# Fitting a nanobody to an acidic patch on a Natrinema protein

Carboxylates make an awkward surface to grip: they are comfortable in water, and a binder that covers them must replace the hydrogen bonds it takes away. This site has several, on a helix and its neighbouring loops, mixed with exposed backbone and a few hydrophobic side chains. The target is a CGCGG family rSAM-modified RiPP protein, or possibly one domain of it, from an unclassified Natrinema.

Target sequence: MTQDVSGVEPVTRSQHDASWSANLEGPEHAADRDLLLEQAKDAIDATADGFHVNLVTHGDHGHPETYLWDELEAAFDGIRLEYVDRCGCGGHVTRVHVGGE

Starting nanobody: QVQLQESGGGLEQAGDSLRLSCAASGLTSSIRHMGWFRQAPGKEREFVAYISYSGSRIYYTNSVKGRFTISRDNAKNTVYLQMNSLKPEDTAVYYCARAVSLNDLELEEYYAYWGQGTQVTVSS

Predicted starting complex, target first:
Amino acid sequence: MTQDVSGVEPVTRSQHDASWSANLEGPEHAADRDLLLEQAKDAIDATADGFHVNLVTHGDHGHPETYLWDELEAAFDGIRLEYVDRCGCGGHVTRVHVGGE
Amino acid sequence: QVQLQESGGGLEQAGDSLRLSCAASGLTSSIRHMGWFRQAPGKEREFVAYISYSGSRIYYTNSVKGRFTISRDNAKNTVYLQMNSLKPEDTAVYYCARAVSLNDLELEEYYAYWGQGTQVTVSS
């Protein structure tokens, strides 16, 4: 069977056929914004049409609107973003609604 | 509705390279994961390669790993298959298709919207 091509480590092993949350607030995300950005894209890739993913981003990078949202909108043309809240953990929650047909 | 058109096929000699393109039109706002399949004469269509919409996930069938590279340019709504070190056993009609998930990507039943195919012939 096929093998994954090396690149940024996937944020999840499988597709999510229901709404879910992706944890992007680990120490590795604090230290590496590029990793956070690429795993945010991977989380959206893994979210089925008609569902959403909550991207919980590390607080050290500030409000996600300032660095994340433009990147996601450039990468995907079928999504809608909203800011949900700041979680009790100090991170920020962006909800990404994945479009359906 | 989505329409897919492959191009770039042709007659090559073993060891040569060829680049296939798959242009998409009529796209909706939904996420577009894409795959390549091929069908050799007298055989069933088989999975070749897959790329997720953002490019975060890329998979190949074992027989093409290291020789073929899938890529995409979302601004042009186009997916590519760069085929290097071609072998006679790569001779087939190559199809692109839109995948509906990241799971079970090698099974035709998880793909919607298929292109019409482009012929690749590799002589020894």
């Amino acid at each position: 069977m096929t093998q994954d091509v090396s690149g940024v480590e996937p944020v999840t092993r499988s597709q999510h056929d229901a709404s879910w949350s992706a944890n992007l607030e680990g120490p590795e995300h604090a230290a590496d914004r590029d990793l956070l950005l690429e795993q945010a894209k991977d989380a959206i890739d893994a979210t089925a049409d008609g569902f959403h993913v909550n991207l919980v981003t590390h607080g050290d990078h500030g409000h996600p609107e300032t660095y994340l949202w433009d990147e996601l909108e450039a990468a995907f043309d079928g999504i809608r973003l909203e800011y949900v809240d700041r979680c009790g953990c100090g991170g920020h929650v962006t909800r990404v609604h994945v479009g359906g047909e | 509705q989505v329409q897919l058109q492959e191009s770039g096929g042709g007659l090559e000699q073993a060891g040569d390279s060829l680049r296939l393109s798959c242009a998409a039109s009529g796209l909706t706002s939904s996420i577009r994961h894409m795959g390549w399949f091929r069908q050799a004469p007298g055989k069933e269509r088989e999975f070749v390669a897959y790329i997720s919409y953002s490019g975060s996930r890329i998979y190949y069938t074992n027989s093409v790993k290291g020789r073929f590279t899938i890529s995409r340019d979302n601004a042009k709504n186009t997916v590519y298959l760069q085929m290097n070190s071609l072998k006679p056993e790569d001779t087939a009609v190559y199809y692109c298709a839109r995948a509906v998930s990241l799971n079970d990507l090698e099974l035709e039943e998880y793909y919607a919207y298929w292109g019409q195919g482009t012929q690749v012939t590799v002589s020894s």

All structures and binding effects here are predicted by computer, and none is measured. Numbering runs sequentially along each chain and follows no antibody scheme. Every mutation is in the binder, and each candidate is compared with the template, the best design up to that point.

## 1. Position 103

Does N to S at position 103 strengthen the binder's hold on the target?

Result: Yes, it is predicted to strengthen binding. In CDR3, N103 has no steady partner, whereas S103 just grazes target D17. A short hydroxyl side chain may sit more easily beside that carboxylate, though so faint a contact explains little. S103 enters the template.

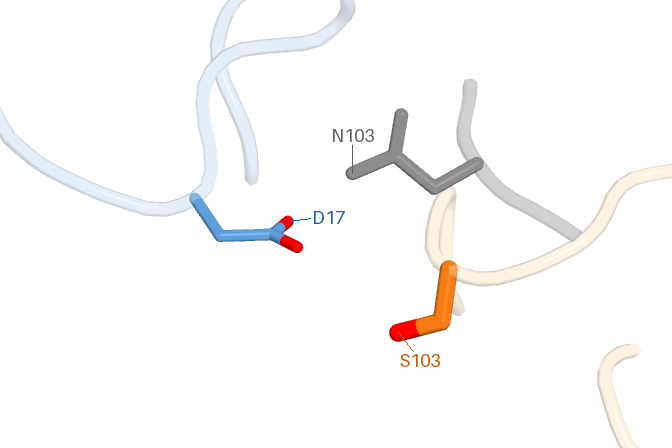
N to S at position 103 near target D17, with the old binder laid onto the new pose, the old side chain gray, the new one orange and target residues blue. In every panel, a dashed line is a polar contact in that particular model; the text counts only contacts that most of the models share.

## 2. Positions 53 and 103

Is binding diminished in the candidate with Y to F at position 53 and S to G at position 103?

Result: Yes, predicted binding is greatly diminished. In the template, CDR2's Y53 rests against target F76 and S103 brushes target D17, but this candidate cannot be placed reliably on the target. Each mutation removes a hydroxyl, and glycine may also loosen CDR3; their effects cannot be separated.

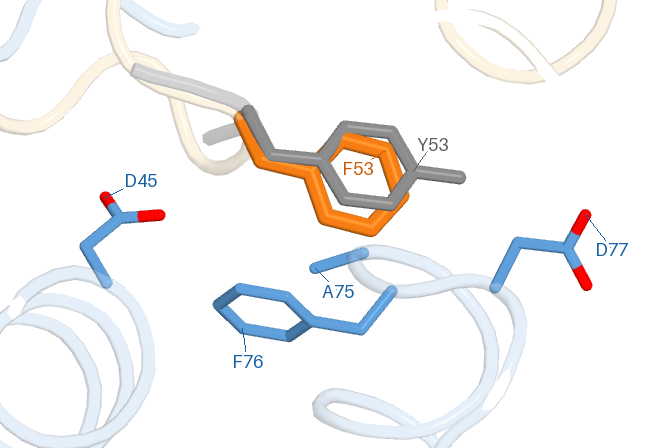
Y to F at position 53, with target D45, A75, F76 and D77.

## 3. Positions 57 and 106

Does R to Y at position 57, together with E to T at position 106, improve or worsen binding?

Result: The pair worsens predicted binding severely, leaving no trustworthy model of the complex. CDR2's R57 normally forms a salt bridge with target D42 and hydrogen bonds to the backbone of target T12, R13 and S14, while CDR3's E106 lies against target M1. Losing arginine's network is a plausible cause, but either mutation could contribute.

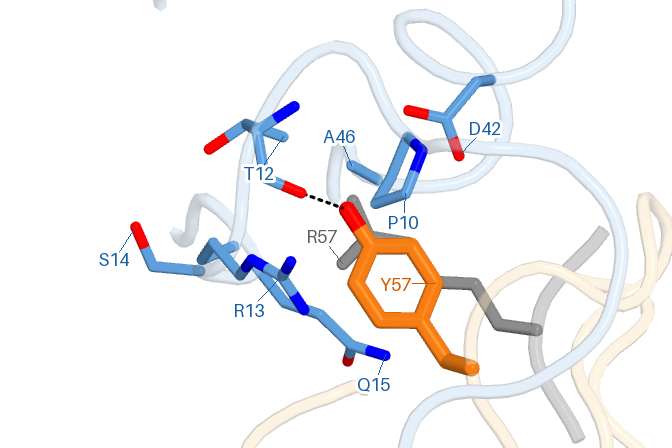
R to Y at position 57, with target T12, R13, S14 and D42 among the residues drawn.

## 4. Position 110

After Y to S at position 110, how well does the nanobody bind?

Result: Probably far less well, as no dependable pose is predicted. Y110 has no steady target contact, so the interface does not explain the loss. Its ring may help hold CDR3 in shape.

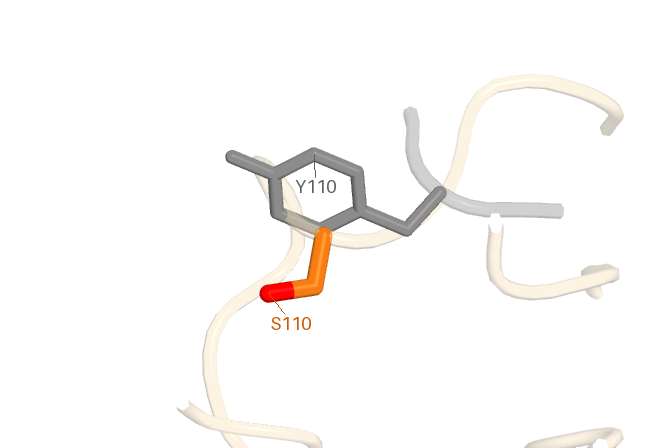
Y to S at position 110, with no target residue close enough to draw.

## 5. Position 52

Would dropping S to I at position 52 from the panel mean missing a better binder?

Result: No; predicted binding declines steeply, and the candidate finds no convincing placement. S52 in CDR2 sits against target D45 and hydrogen bonds to it. Isoleucine cannot make that bond, and its branched hydrocarbon probably crowds the carboxylate.

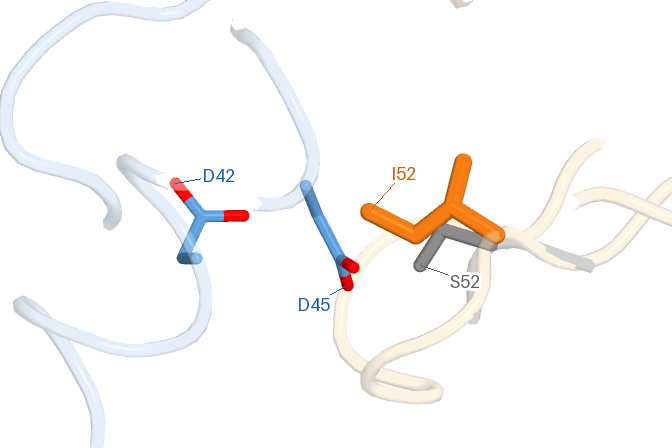
S to I at position 52 beside target D42 and D45, with the variant laid onto the earlier design's pose.

## 6. Position 56

Does S to A at position 56 tighten the binder's grip?

Result: No, modelled binding gets weaker. CDR2's S56 hydrogen bonds to target D42 and D45, whereas alanine only skims target D4 and D45. Binder R57 also loses its bonds to the target's R13 and S14 backbone. New contacts from binder S30, R32 and H33 apparently fail to compensate, suggesting that position 56 needs a polar partner for the nearby acids.

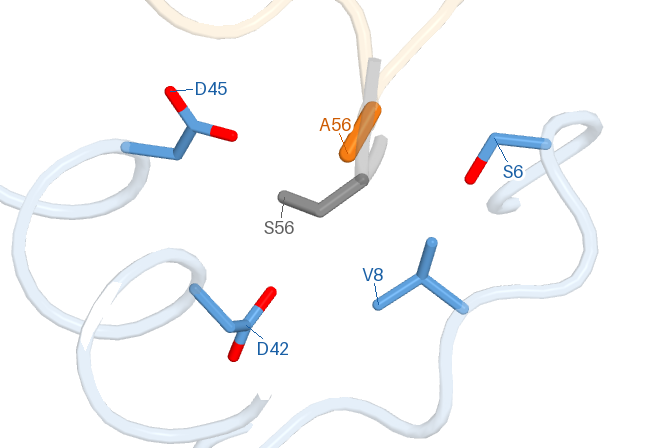
S to A at position 56, with target S6, V8, D42 and D45.

## 7. Positions 53 and 55

Is binding diminished by Y to W at position 53 combined with G to S at position 55?

Result: No; it is predicted to be enhanced. W53 keeps tyrosine's contact with target F76, extends to D77 and I79, and bonds to target D45 through its backbone. S55, like the glycine before it, hardly reaches D45. Elsewhere, binder R32, S56 and S101 gain hydrogen bonds to target G99, D45 and D17, respectively.

The larger ring plausibly covers the hydrophobic patch better, but this candidate cannot divide the credit. Both CDR2 mutations join the template.

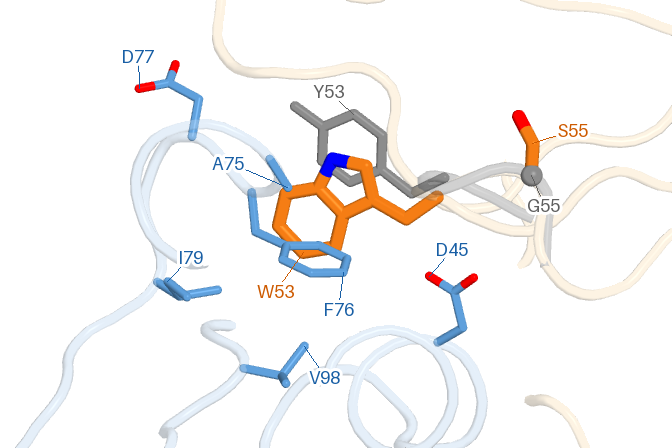
Y to W at position 53 and G to S at position 55, with target D45, F76, D77 and I79 among the residues drawn.

## 8. Position 32

Is R to N at position 32 a help or a hindrance to binding?

Result: A major hindrance, by prediction. R32 in CDR1 forms a salt bridge with target D49 and bonds to the backbone of target G99. Asparagine, shorter and neutral, keeps no steady contact, and binder R57 loses its hold on target R13 and S14. Reach and positive charge both seem to matter here.

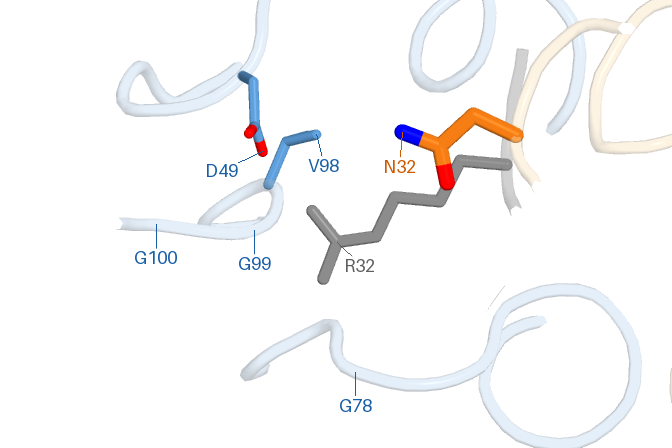
R to N at position 32, with target D49, G78, V98, G99 and G100.

## 9. Position 103

How well does the nanobody bind after S to T at position 103?

Result: Probably about as well as before. In the current template, S103 hydrogen bonds to target D17 through its side chain and backbone, and threonine is modelled doing the same. The extra methyl appears tolerated but adds no evident benefit, so S103 stays.

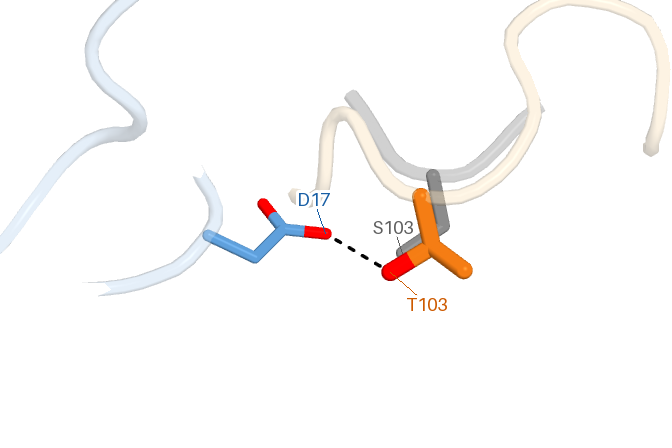
S to T at position 103, with target D17.

## 10. Position 50

Would leaving out Y to D at position 50 mean overlooking a better binder?

Result: No; binding is expected to fall sharply. CDR2's Y50 touches target D45 only lightly, and aspartate has no steady contact. Nearby contacts reshuffle: despite some gains, binder H33 stops resting on D45 and W53 loses its backbone bond to it. The new negative charge may repel D45, or the missing ring may have supported its neighbours.

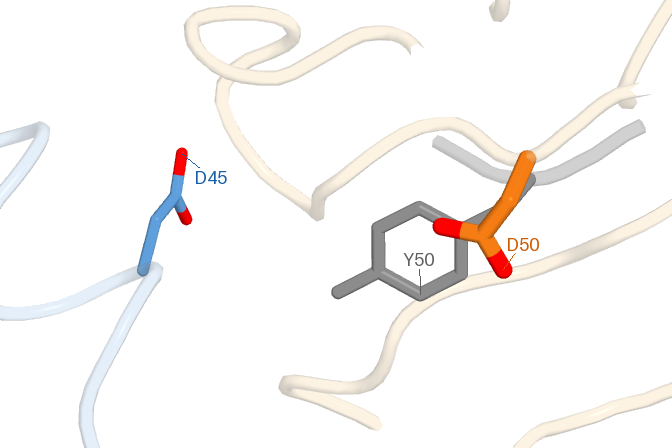
Y to D at position 50, with target D45.

## 11. Position 57

Does R to H at position 57 strengthen the hold on the target?

Result: No, predicted binding gets much weaker. Histidine manages a hydrogen bond to target D42, but loses the salt bridge and the bonds to the target's T12 to S14 backbone. Binder S56 also lets go of D42. A short, mostly neutral ring seems unable to link helix and loop as arginine does.

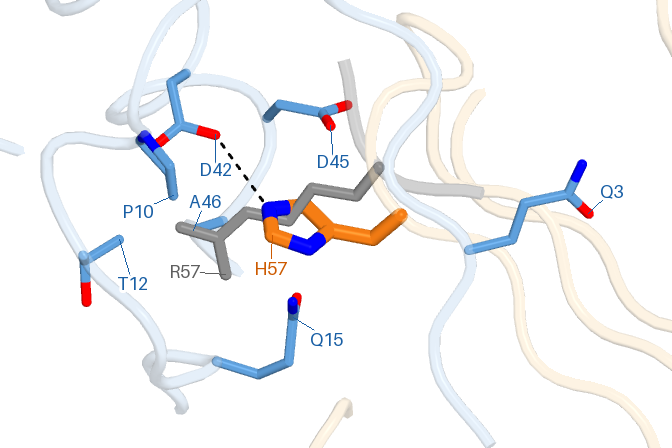
R to H at position 57, with target T12, Q15, D42 and D45 among the residues drawn.

## 12. Position 57

Is binding diminished when R to Y at position 57 is the only mutation?

Result: Yes, heavily diminished in the prediction. Arginine's salt bridge and backbone bonds give way to glancing contacts with target Q15 and D45. Binder Y59 also slips off target Q3, and binder L102 off target A46. Tyrosine here is therefore costly even without the change at position 106.

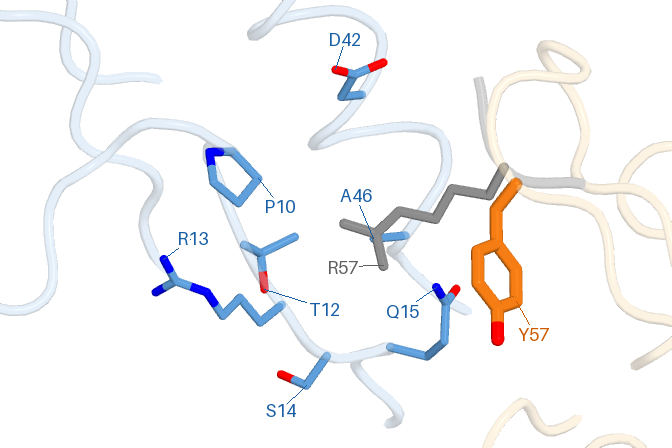
R to Y at position 57, with target T12, R13, S14, Q15 and D42 among the residues drawn.

## 13. Position 33

Does H to R at position 33 improve or worsen binding?

Result: It improves predicted binding. CDR1's H33 simply leans on target D45. Arginine hydrogen bonds to the backbone of target I44, D45 and T47 and forms a salt bridge with target D49, against which binder R32 now also settles. Its guanidinium group probably suits the spot because it can serve backbone carbonyls and a carboxylate at once. R33 goes into the template.

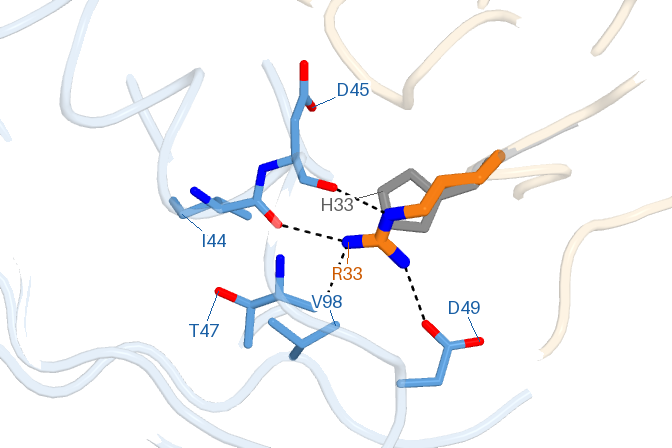
H to R at position 33, with target I44, D45, T47, D49 and V98.

## 14. Positions 53 and 103

After W to Y at position 53 and S to N at position 103, how well does the nanobody bind?

Result: Probably much less well, with no credible complex predicted. The mutations replace the tryptophan that covers target F76 and I79 and the serine that bonds to target D17. Both restore starting residues, so their effect may depend on the changes made since. Neither can be singled out here.

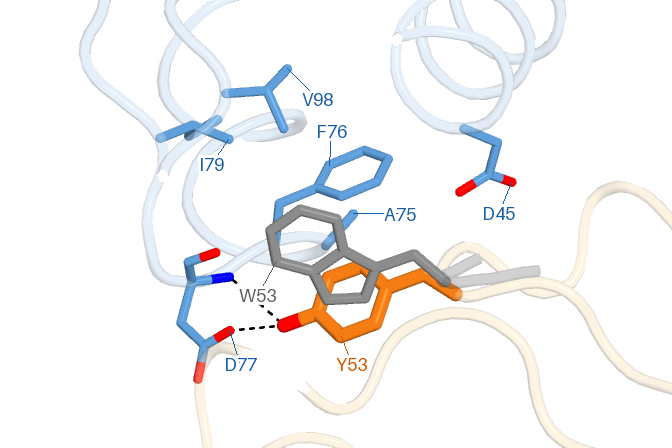
W to Y at position 53, with target D45, F76, D77 and I79 among the residues drawn.

## 15. Position 102

Would skipping L to F at position 102 mean passing up a better binder?

Result: No; computed binding declines a great deal. CDR3's L102 nestles against target Q15, A46 and A48, with a backbone bond to target D17. Phenylalanine keeps the packing and adds target T47, but loses that bond. Binder S101 and S103 also lose bonds to D17, as does binder R57 to target S14. The bulkier ring may push the loop out of position.

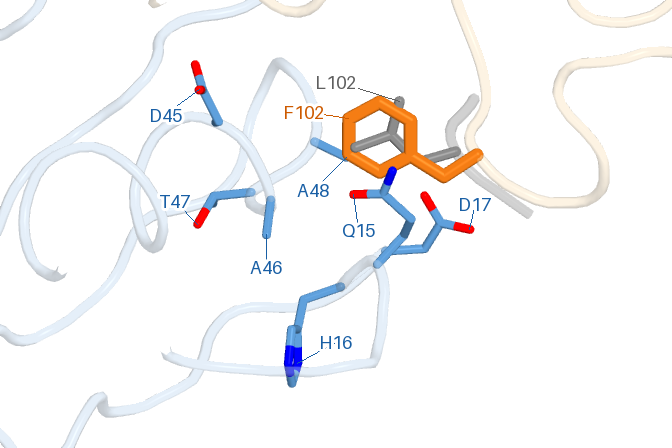
L to F at position 102, with target Q15, D17, A46, T47 and A48 among the residues drawn.

## 16. Position 57

With R33 in the template, does R to Y at position 57 strengthen binding?

Result: No, the predicted hold is far weaker. This time tyrosine lies against target Q3, P10, D42, D45 and A46 and hydrogen bonds to D42 and the T12 backbone, while binder S30 gains bonds to target D77. Yet the salt bridge and the bonds to target R13 and S14 are gone. Broad contact seems a poor substitute for arginine's charge and hydrogen-bond donors.

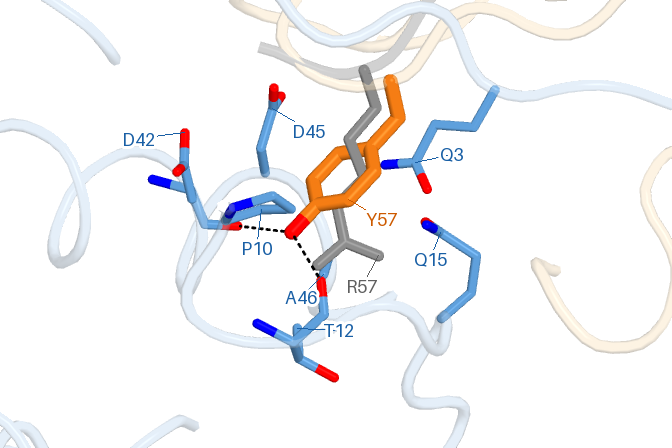
R to Y at position 57, with target Q3, P10, T12, D42, D45 and A46 among the residues drawn.

## 17. Positions 57 and 102

Is binding diminished in the candidate combining R to Y at position 57 with L to F at position 102?

Result: Yes, predicted binding is greatly reduced. Y57 keeps a bond to the target's T12 backbone but lacks the salt bridge to D42. F102 retains the backbone bond to target D17 but leaves A46, and binder W53 loses target I79. Each mutation fares badly alone, and neither rescues the other.

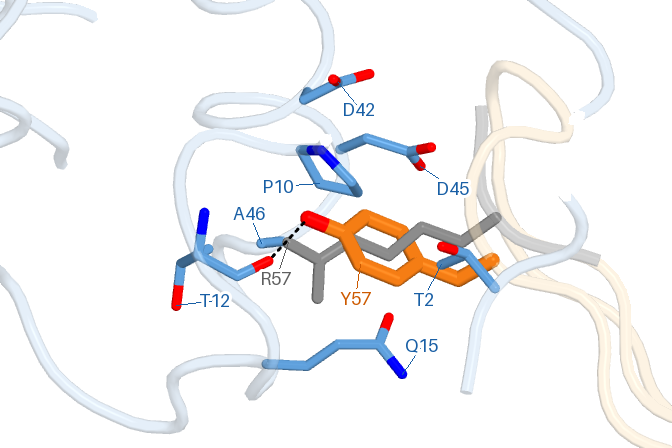
R to Y at position 57, with target P10, T12, Q15, D42, D45 and A46 among the residues drawn.

## 18. Position 56

Can you tell me whether S to R at position 56 improves or worsens binding to the target?

Result: Neither; the prediction looks neutral. Arginine gives up serine's side-chain bonds to target D42 and D45, keeps the backbone bond to D45, and forms a salt bridge with target E38. It also lies against the like-charged target K41, and binder W53 loses its backbone bond to D45. Gains and losses plausibly cancel, and S56 stays.

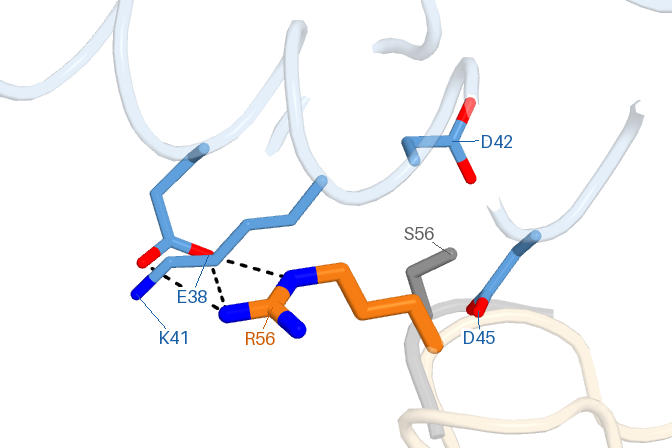
S to R at position 56, with target E38, K41, D42 and D45.

## 19. Position 53

How well does the nanobody bind after W to Y at position 53 alone?

Result: Probably far less well than before. Tyrosine is modelled keeping target F76 and the backbone bond to D45, and it bonds to the backbone of target D77. However, it no longer reaches target I79, and binder R32 loses packing against target D49 and its bond to target V98. Tryptophan's broader ring appears to matter in this template.

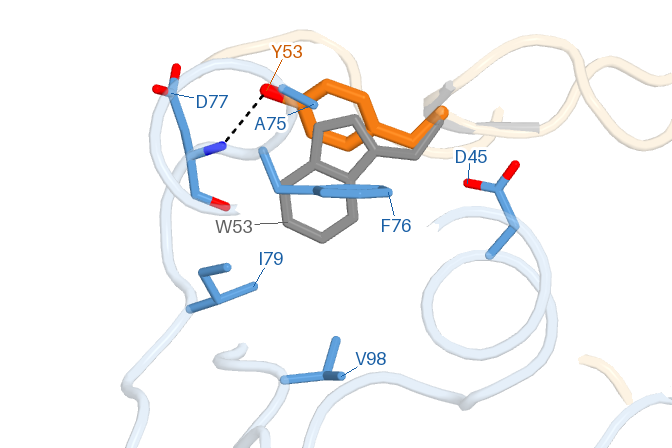
W to Y at position 53, with target D45, F76, D77 and I79 among the residues drawn.

## What does this target want from a binder?

The best design overall is candidate 13, which carries R33, W53, S55 and S103. Its interface is confidently modelled, and it is predicted to bind far better than the starting nanobody.

Final nanobody: QVQLQESGGGLEQAGDSLRLSCAASGLTSSIRRMGWFRQAPGKEREFVAYISWSSSRIYYTNSVKGRFTISRDNAKNTVYLQMNSLKPEDTAVYYCARAVSLSDLELEEYYAYWGQGTQVTVSS

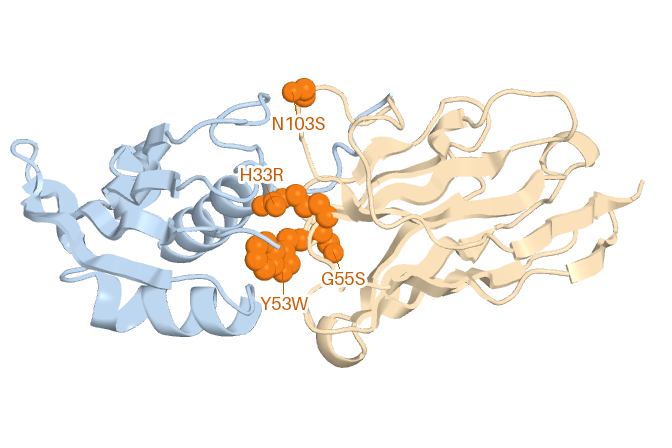
The whole final complex, with the target pale blue, the binder pale orange and side chains that differ from the start shown as orange spheres.

The predictions favor arginine where it can meet a carboxylate and the target's backbone together: binder R32 and R33 at target D49, and binder R57 between target D42 and the T12 to S14 loop. Positive charge is not enough everywhere, since arginine at position 56, beside target K41, brings no gain.

Close to the acids, they favor small hydroxyl side chains. Binder S52, S54 and S56 surround target D45, while S101 and serine or threonine at 103 engage target D17. Hydrophobic contacts appear sensitive to size, with tryptophan preferred at 53 over target F76 and I79, and leucine at 102 against target Q15, A46 and A48. The contribution of S55 remains unresolved.

The predictions disfavor replacing R32 or R57 with the neutral or weakly basic residues tried, putting nonpolar side chains at 52 or 56, and enlarging L102 to phenylalanine. They also argue against aspartate at 50 and serine at 110, where the original tyrosines seem to matter despite having little or no contact with the target.